# A minibinder against a Nitrospirota nucleotidyltransferase domain

A phenylalanine stands out on one helix of this site, with leucine, cysteine and isoleucine on the preceding turns and charged residues around them. The target is a polymerase beta nucleotidyltransferase domain-containing protein from unclassified Nitrospirota, possibly a single domain of it. All structures and outcomes here are model predictions, plausible but untested by experiment.

Target sequence: MKEKIQKIFSAELVHKKLTEAFHVKFVVLFGSMASGAIKQDSDVDLGIFFEKKLAKKQEKEFVKYLKNLLQVDRLDAVCLNDASCSLRYELTQNGILLYEHHEDDYLSFCIRTFKQFEEMNFLNRHYYEMKIQELKEVG

Starting binder sequence: MIEEFIEAYVRAIASGDRSLYAFIVRYVFREGRESGDDDIDDEKILKQARPVKKLLEKALKEYEKKQ

Modelled complex:
Amino acid sequence: MKEKIQKIFSAELVHKKLTEAFHVKFVVLFGSMASGAIKQDSDVDLGIFFEKKLAKKQEKEFVKYLKNLLQVDRLDAVCLNDASCSLRYELTQNGILLYEHHEDDYLSFCIRTFKQFEEMNFLNRHYYEMKIQELKEVG
Amino acid sequence: MIEEFIEAYVRAIASGDRSLYAFIVRYVFREGRESGDDDIDDEKILKQARPVKKLLEKALKEYEKKQ
């Protein structure tokens, strides 16, 4: 299934449609299908990053396009432009790049995500250290 | 440095335990911290990451041929 999806996204006609109609910069397969723990009824989980976000009408067209392209009923398409730092980071750890419009579009995203994740972890660690110290002073 | 550990990295990536891109990014960020540059812009990191990506992609292809 994973290999079939990869082959579908290698087609030049698909690339043209993704870029010109839907402003896609890259598509990543993640979740159970990316990790190889594929079951017969597993969802197809796709993370998509857009050059510019789609209008709601275009979003419906895009999801319909993807379901028809992949011949699947169960598709989870996540807009990475709006995704949390934690979700983006998790996607980069196990995701499989299916398509990118320009070389390094995805690598650049991974770099930005890692920087943001590291900053978030640094702030969270300091926050909890301060909360622990505050409890010690009260206790 | 990557050359010393390339076989272990390739094995982990090929087995699906670790993403190629996650490896590249962690390696470049670790190298930047060891050089004492804590405020590296994204373009500098990207320039450092490209040759690492190419090296690992080549090594992965060679590893997969032997399997």

The 67-residue binder lays its second and third helices against the target's Leu107, Cys110, Ile111 and that phenylalanine, Phe114. Residues numbered 89 and above belong to the target, and lower numbers to the binder. Each candidate is built from and compared with the template, the best design so far, which is initially the starting sequence.

## The second helix and its flanking loops

The first candidate has methionine in place of Ala22. Against the target, it is predicted to perform far worse than the template. The alanine rests against the target's Gln93, whereas with methionine the model cannot place the binder reliably. A small side chain may be needed for the helix to lie close here.

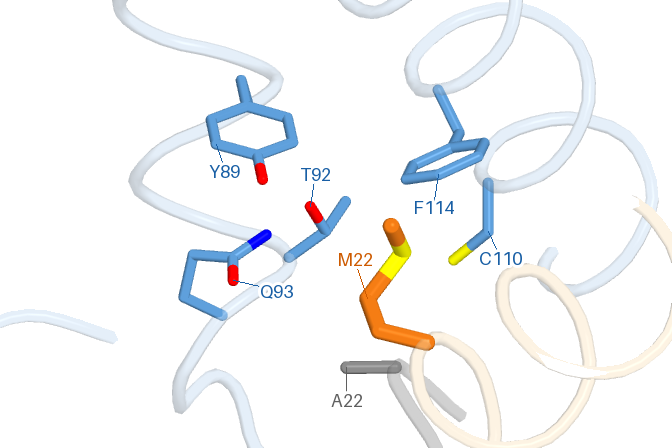
Methionine in place of Ala22 near the target's Thr92, Gln93 and Phe114, with the old side chain gray, the new one orange and target residues blue. Here and below, any dashes link polar atoms that lie close in one sampled model; the discussion ignores those that don't recur across predictions.

Next come phenylalanine in place of Tyr21, methionine in place of Val25 and valine in place of Ile40. In silico, the combination should lower affinity sharply. In the template, Tyr21 meets the target's Leu97, Tyr106, Leu107 and Cys110, Val25 meets Cys110, Ile111 and Phe114, and the Ile40 backbone hydrogen-bonds to Lys115. The candidate has no dependable binding mode, and the effects of its swaps cannot be separated.

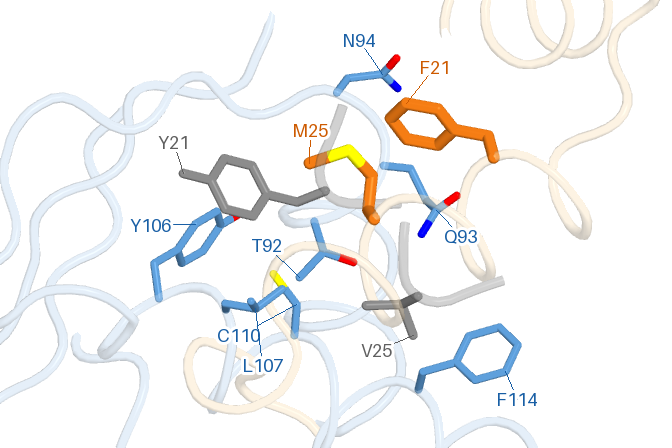
Phenylalanine in place of Tyr21 and methionine in place of Val25, laid onto the template's pose near the target's Tyr106, Leu107, Cys110 and Phe114.

With leucine in place of Gly16, the predicted binding is probably far weaker than the template's. This loop glycine has no lasting contact with the target, so contacts do not explain why the complex becomes uncertain. Glycine allows backbone angles that leucine disfavors, and the loop may need them.

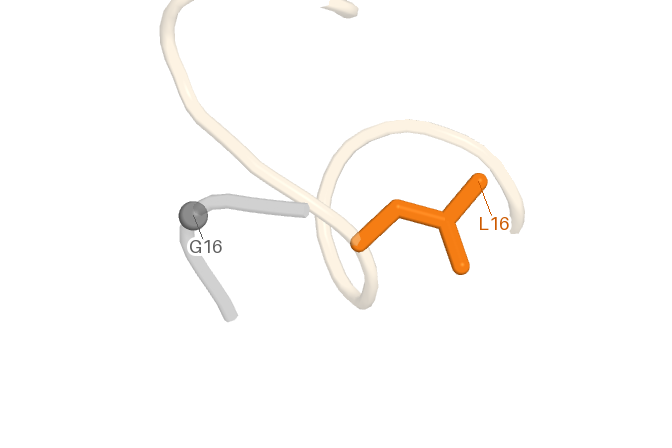
Leucine in place of Gly16, laid onto the template's pose, with no target residue near enough to be drawn.

Another candidate combines methionine in place of Asp17, alanine in place of Ser19 and phenylalanine in place of Tyr21. Its computed performance falls far below the template's, and no clear placement emerges. Asp17 has no stable target contact, but Ser19 hydrogen-bonds to the backbone of the target's Thr92, which an alanine side chain cannot do. Tyr21 also loses its hydroxyl, so no single swap can be blamed.

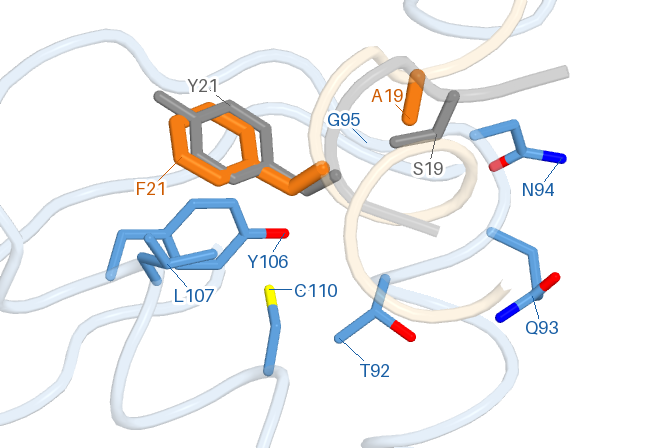
Phenylalanine in place of Tyr21 and alanine in place of Ser19, near the target's Thr92, Gln93, Tyr106 and Leu107.

In silico, alanine in place of Val25 should greatly reduce affinity. The valine sits among the target's Cys110, Ile111 and Phe114, and with alanine the model loses confidence in the complex. Removing the branched side chain likely leaves a gap in the middle of the hydrophobic contact.

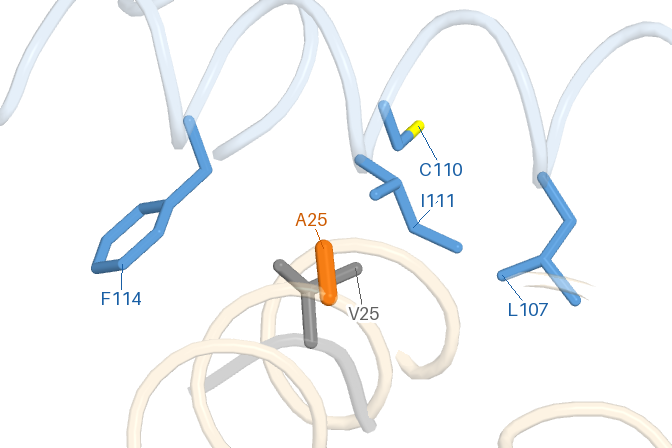
Alanine in place of Val25, near the target's Leu107, Cys110, Ile111 and Phe114.

Relative to the template, tryptophan in place of Phe29 is expected to bind worse. Phenylalanine touches the target's Ile111, Phe114 and Lys115. Tryptophan keeps Phe114 and Lys115 but exchanges Ile111 for Glu118, while the binder's Arg26 loses its hydrogen bond to Tyr89. The larger ring may be too bulky to leave its neighbors undisturbed.

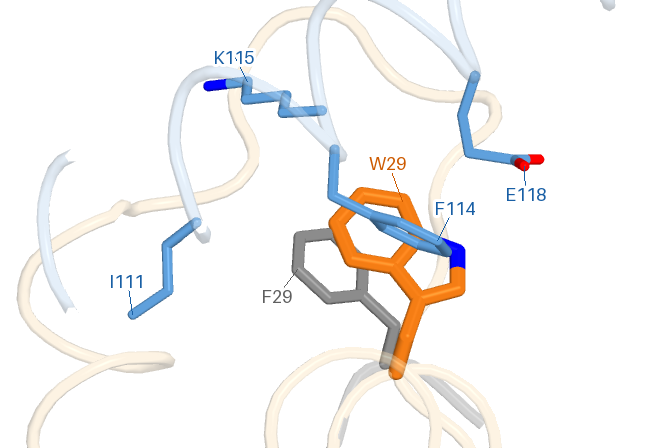
Tryptophan in place of Phe29, beside the target's Ile111, Phe114, Lys115 and Glu118.

The next candidate carries isoleucine in place of Arg18, histidine in place of Tyr21 and alanine in place of Ile40. It is predicted to perform better against the target, and becomes the template with all three swaps.

Ile18 grazes the target's Gln93 and Asn94, where arginine had no persistent contact. His21 keeps tyrosine's partners with a smaller ring, and Ala40 keeps the backbone hydrogen bond to Lys115. The binder's Leu46 loses contact with Asp104. These modest changes do not explain the gain or show which swap provides it.

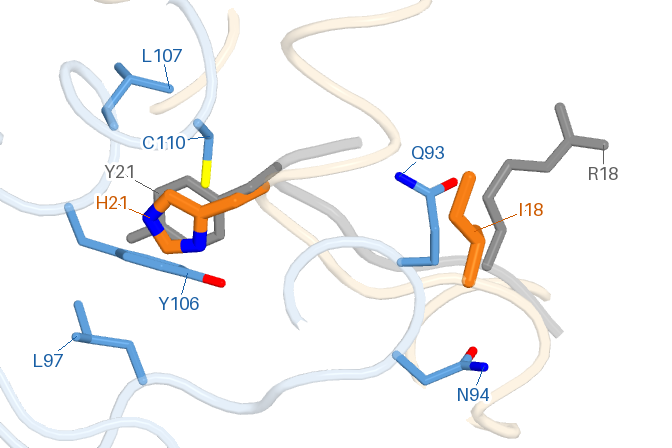
Histidine in place of Tyr21 and isoleucine in place of Arg18, near the target's Gln93, Asn94, Leu97, Tyr106 and Leu107.

## The third helix and the target's charges

Valine in place of Ile24, tryptophan in place of Asp42 and alanine in place of Lys53 arrive together. In silico, they should weaken binding considerably. Position 24 only brushes the target's Leu107 either way. Trp42 lies against Ile111, Arg112 and Lys115 but gives up aspartate's salt bridge to Lys115, and Ala53, which just reaches Leu107, gives up lysine's bridges to Glu100 and Asp104.

The binder's Leu46 regains Asp104, while Ala40 loses its backbone hydrogen bond. The missing polar links could account for the decline, though no swap is isolated.

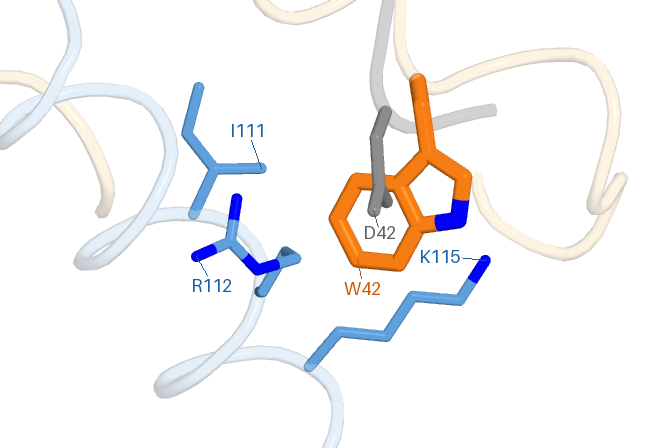
Tryptophan in place of Asp42, beside the target's Ile111, Arg112 and Lys115.

With asparagine in place of Asp42, the binder is expected to bind about as well as the template, which is retained. The neutral amide still touches the target's Ile111 but forms no salt bridge with Lys115. That charge pair apparently adds little, perhaps because water competes for both partners.

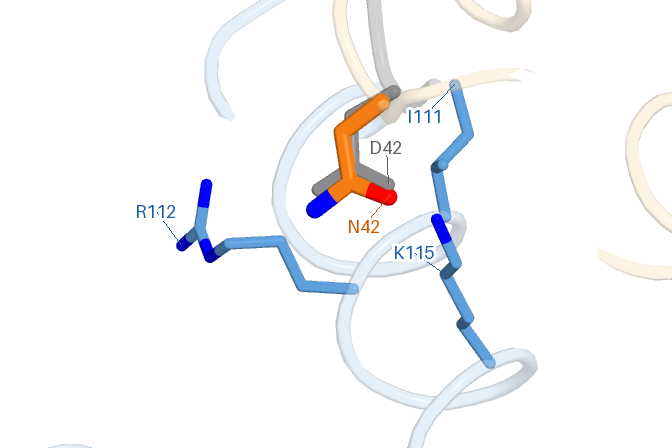
Asparagine in place of Asp42, near the target's Ile111, Arg112 and Lys115.

A candidate with threonine in place of Lys53 performs far worse than the template in the prediction. Lysine pairs with the target's Glu100 and Asp104, and with threonine the binder's position becomes unresolved. A long, positive side chain seems to matter at this acidic patch, although threonine may also be less comfortable in the helix.

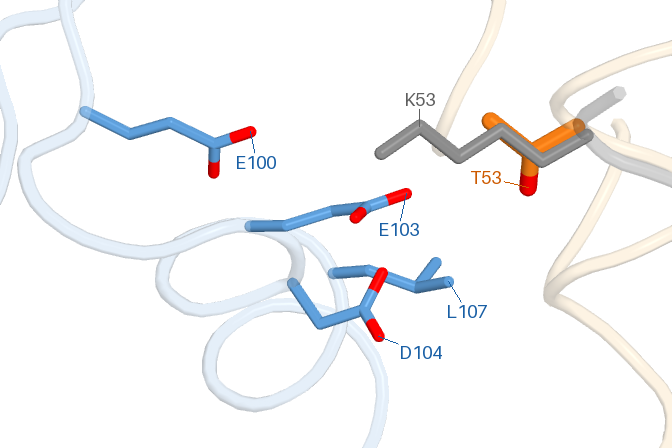
Threonine in place of Lys53, near the target's Glu100, Glu103, Asp104 and Leu107.

## The second helix from Gln93 to Phe114

In silico, isoleucine in place of His21 should lower affinity by a wide margin. It keeps the target's Tyr106, Leu107 and Cys110 but loses Leu97, and the binder shifts. Ser19 leaves Asn94, Ala22 moves from Gln93 to Phe114, and Arg26 trades its hydrogen bond to Gln93 for a salt bridge with Glu118. A flat ring may seat this end of the helix better than a branched chain does.

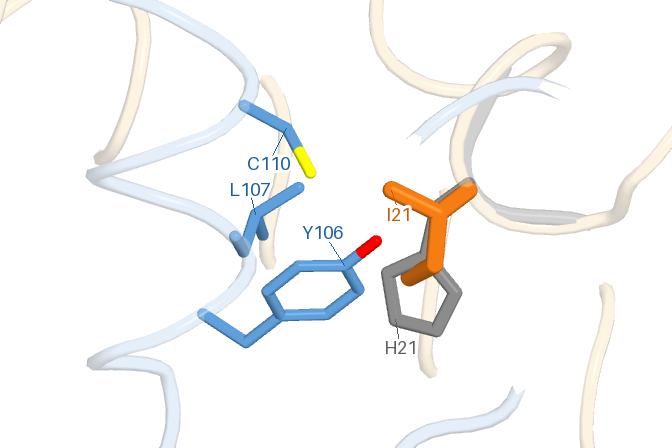
Isoleucine in place of His21, with the old binder laid onto the new pose beside the target's Tyr106, Leu107 and Cys110.

Relative to the template, isoleucine in place of Phe29 is predicted to bind better, and this candidate becomes the template. Isoleucine keeps only the target's Phe114, letting go of Ile111 and Lys115, while the binder's Arg33 gains a salt bridge with Glu118. Taken with the tryptophan result, this suggests that less bulk here lets nearby polar side chains find their partners.

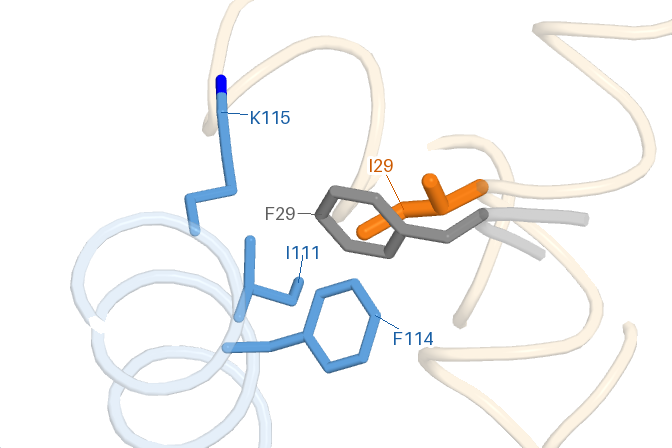
Isoleucine in place of Phe29, near the target's Ile111, Phe114 and Lys115.

With isoleucine in place of Ala22, modelled performance against the target drops below the template's. The side chain meets the target's Thr92 instead of Gln93. The binder's Ser19 loses its backbone hydrogen bond with Gln93 and its contact with Asn94, and His21 leaves Cys110. A new salt bridge from Lys54 to the target's Glu103 evidently does not compensate. As with methionine, extra volume probably prevents a close approach.

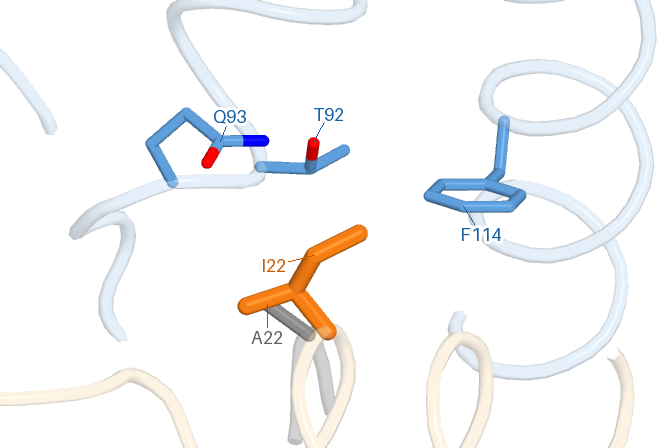
Isoleucine in place of Ala22, near the target's Thr92, Gln93 and Phe114.

## Around Leu107 and Ile111

This candidate has histidine in place of Gly16, aspartate in place of Leu46 and glutamine in place of Lys53. In silico, it should bind much more weakly, and it yields no trustworthy arrangement. In the template, Gly16 skims the target's Asn94, Leu46 covers Leu107 and Ile111, and Lys53 pairs with Glu100 and Asp104. Losing the glycine, putting a charge against hydrophobic residues and neutralizing the lysine could each contribute.

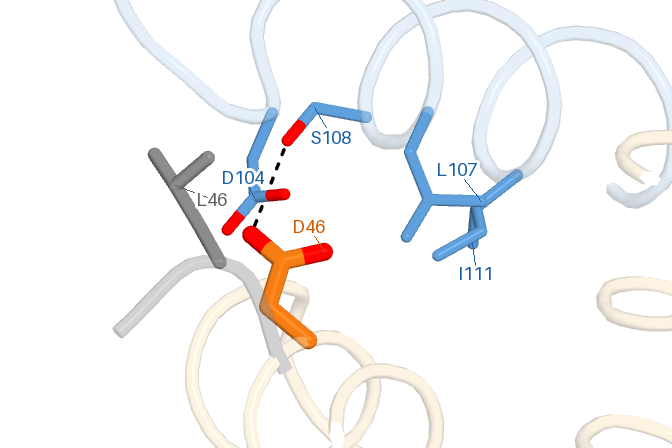
Aspartate in place of Leu46, near the target's Asp104, Leu107, Ser108 and Ile111.

Tryptophan in place of Ile24 is expected to bind far worse than the template. Isoleucine makes only glancing contact with the target's Leu107, yet with tryptophan the model finds no convincing complex. So slight a contact does not explain the loss. The large ring may disturb the binder's own helix packing or crowd the interface.

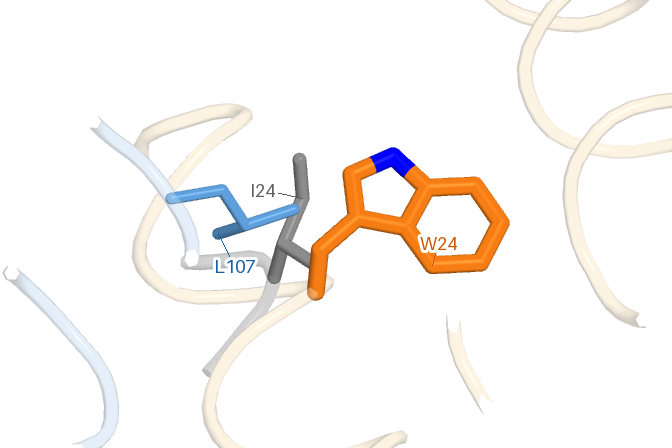
Tryptophan in place of Ile24, near the target's Leu107.

Against the target, a candidate with tryptophan in place of Val25 is computed to perform far worse. The ring keeps the target's Phe114 but leaves Cys110 and Ile111 for Lys115 and Glu118, forming a hydrogen bond to the latter. The binder's Lys54 gains a bridge to Glu103, but His21 loses Leu97, and Arg26 loses Tyr89 and Phe114. Since alanine also fares badly, this spot appears to suit something close to valine's size.

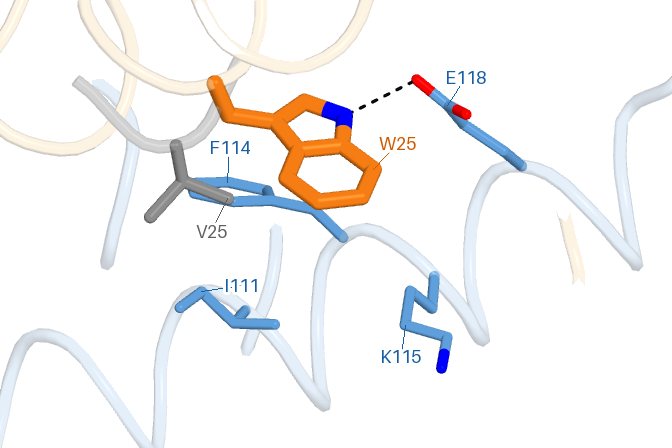
Tryptophan in place of Val25, with the old binder laid onto the new pose near the target's Ile111, Phe114, Lys115 and Glu118.

## The loop beside Lys115

In silico, glutamate in place of Asp41 should leave affinity about the same, so the template stays. Both acids sit at the fringe of the target's Lys115, and the longer side chain gains no salt bridge from its extra reach.

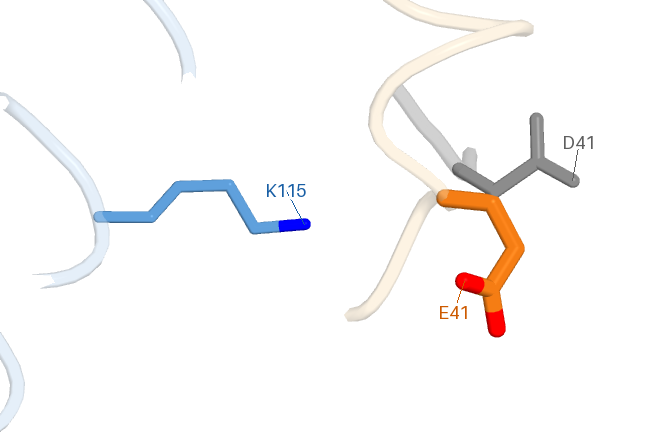
Glutamate in place of Asp41, near the target's Lys115.

Relative to the template, serine in place of Asp41 is predicted to bind better, and the swap is kept. Serine touches the target's Lys115 just as lightly, and the binder's His21 loses Cys110, so the contacts do not account for the improvement. Serine may suit the start of the third helix, or ease repulsion within an acidic stretch of the binder.

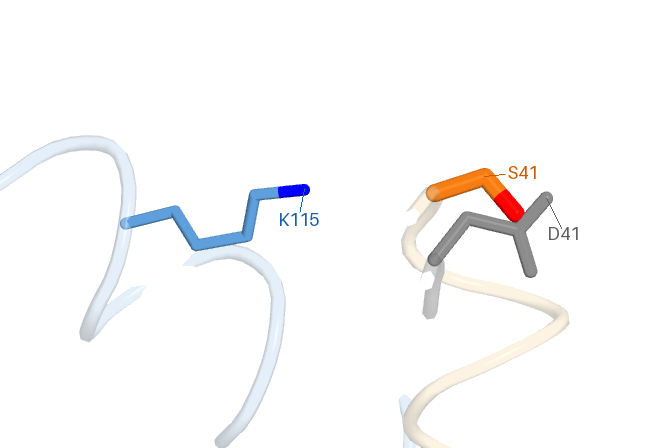
Serine in place of Asp41, near the target's Lys115.

## The assembled interface

The best design overall carries Ile18, His21, Ile29, Ala40 and Ser41. It is predicted to bind far better than the starting design, with a confidently modelled interface.

Final binder sequence: MIEEFIEAYVRAIASGDISLHAFIVRYVIREGRESGDDDASDEKILKQARPVKKLLEKALKEYEKKQ

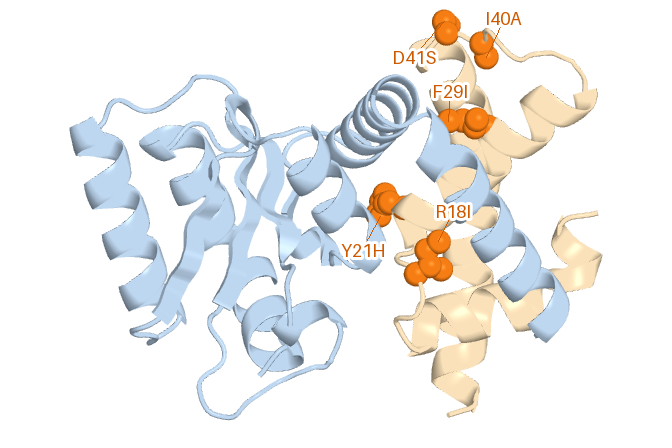
The whole final complex, with the target pale blue, the binder pale orange and side chains that differ from the start as orange spheres.

The predictions favor closely fitted hydrophobic side chains over the target's Leu107, Cys110, Ile111 and Phe114. On the binder, that means valine at 25 and isoleucine rather than a large ring at 29, supported by Ile45, Leu46 and Ala49. Position 21 appears to want a ring against the target's Leu97, Tyr106 and Leu107, although histidine's advantage over tyrosine is never isolated. Position 22 is best kept small beside Gln93.

Around this center, the predictions favor lysine at 53, which joins Arg50 in pairing with the target's Asp104. The binder's Ser19 hydrogen-bonds to the backbone of Thr92 and Gln93, Arg26 to Tyr89, and the Ala40 backbone to Lys115. Arg30 reaches the target's Gln133 and Arg33 pairs with Glu118 and Glu129, though these arginines also lie near the like charges of Lys136 and Arg125, respectively. A negative charge seems optional at 42, and serine is preferred to an acid at 41.

The predictions argue against replacing Gly16, adding bulk at 22, using tryptophan at 24, 25 or 29, shrinking Val25, and giving up the ring at 21 or the lysine at 53. In these models, a new contact is worth little if it costs the close fit along the target's hydrophobic helix.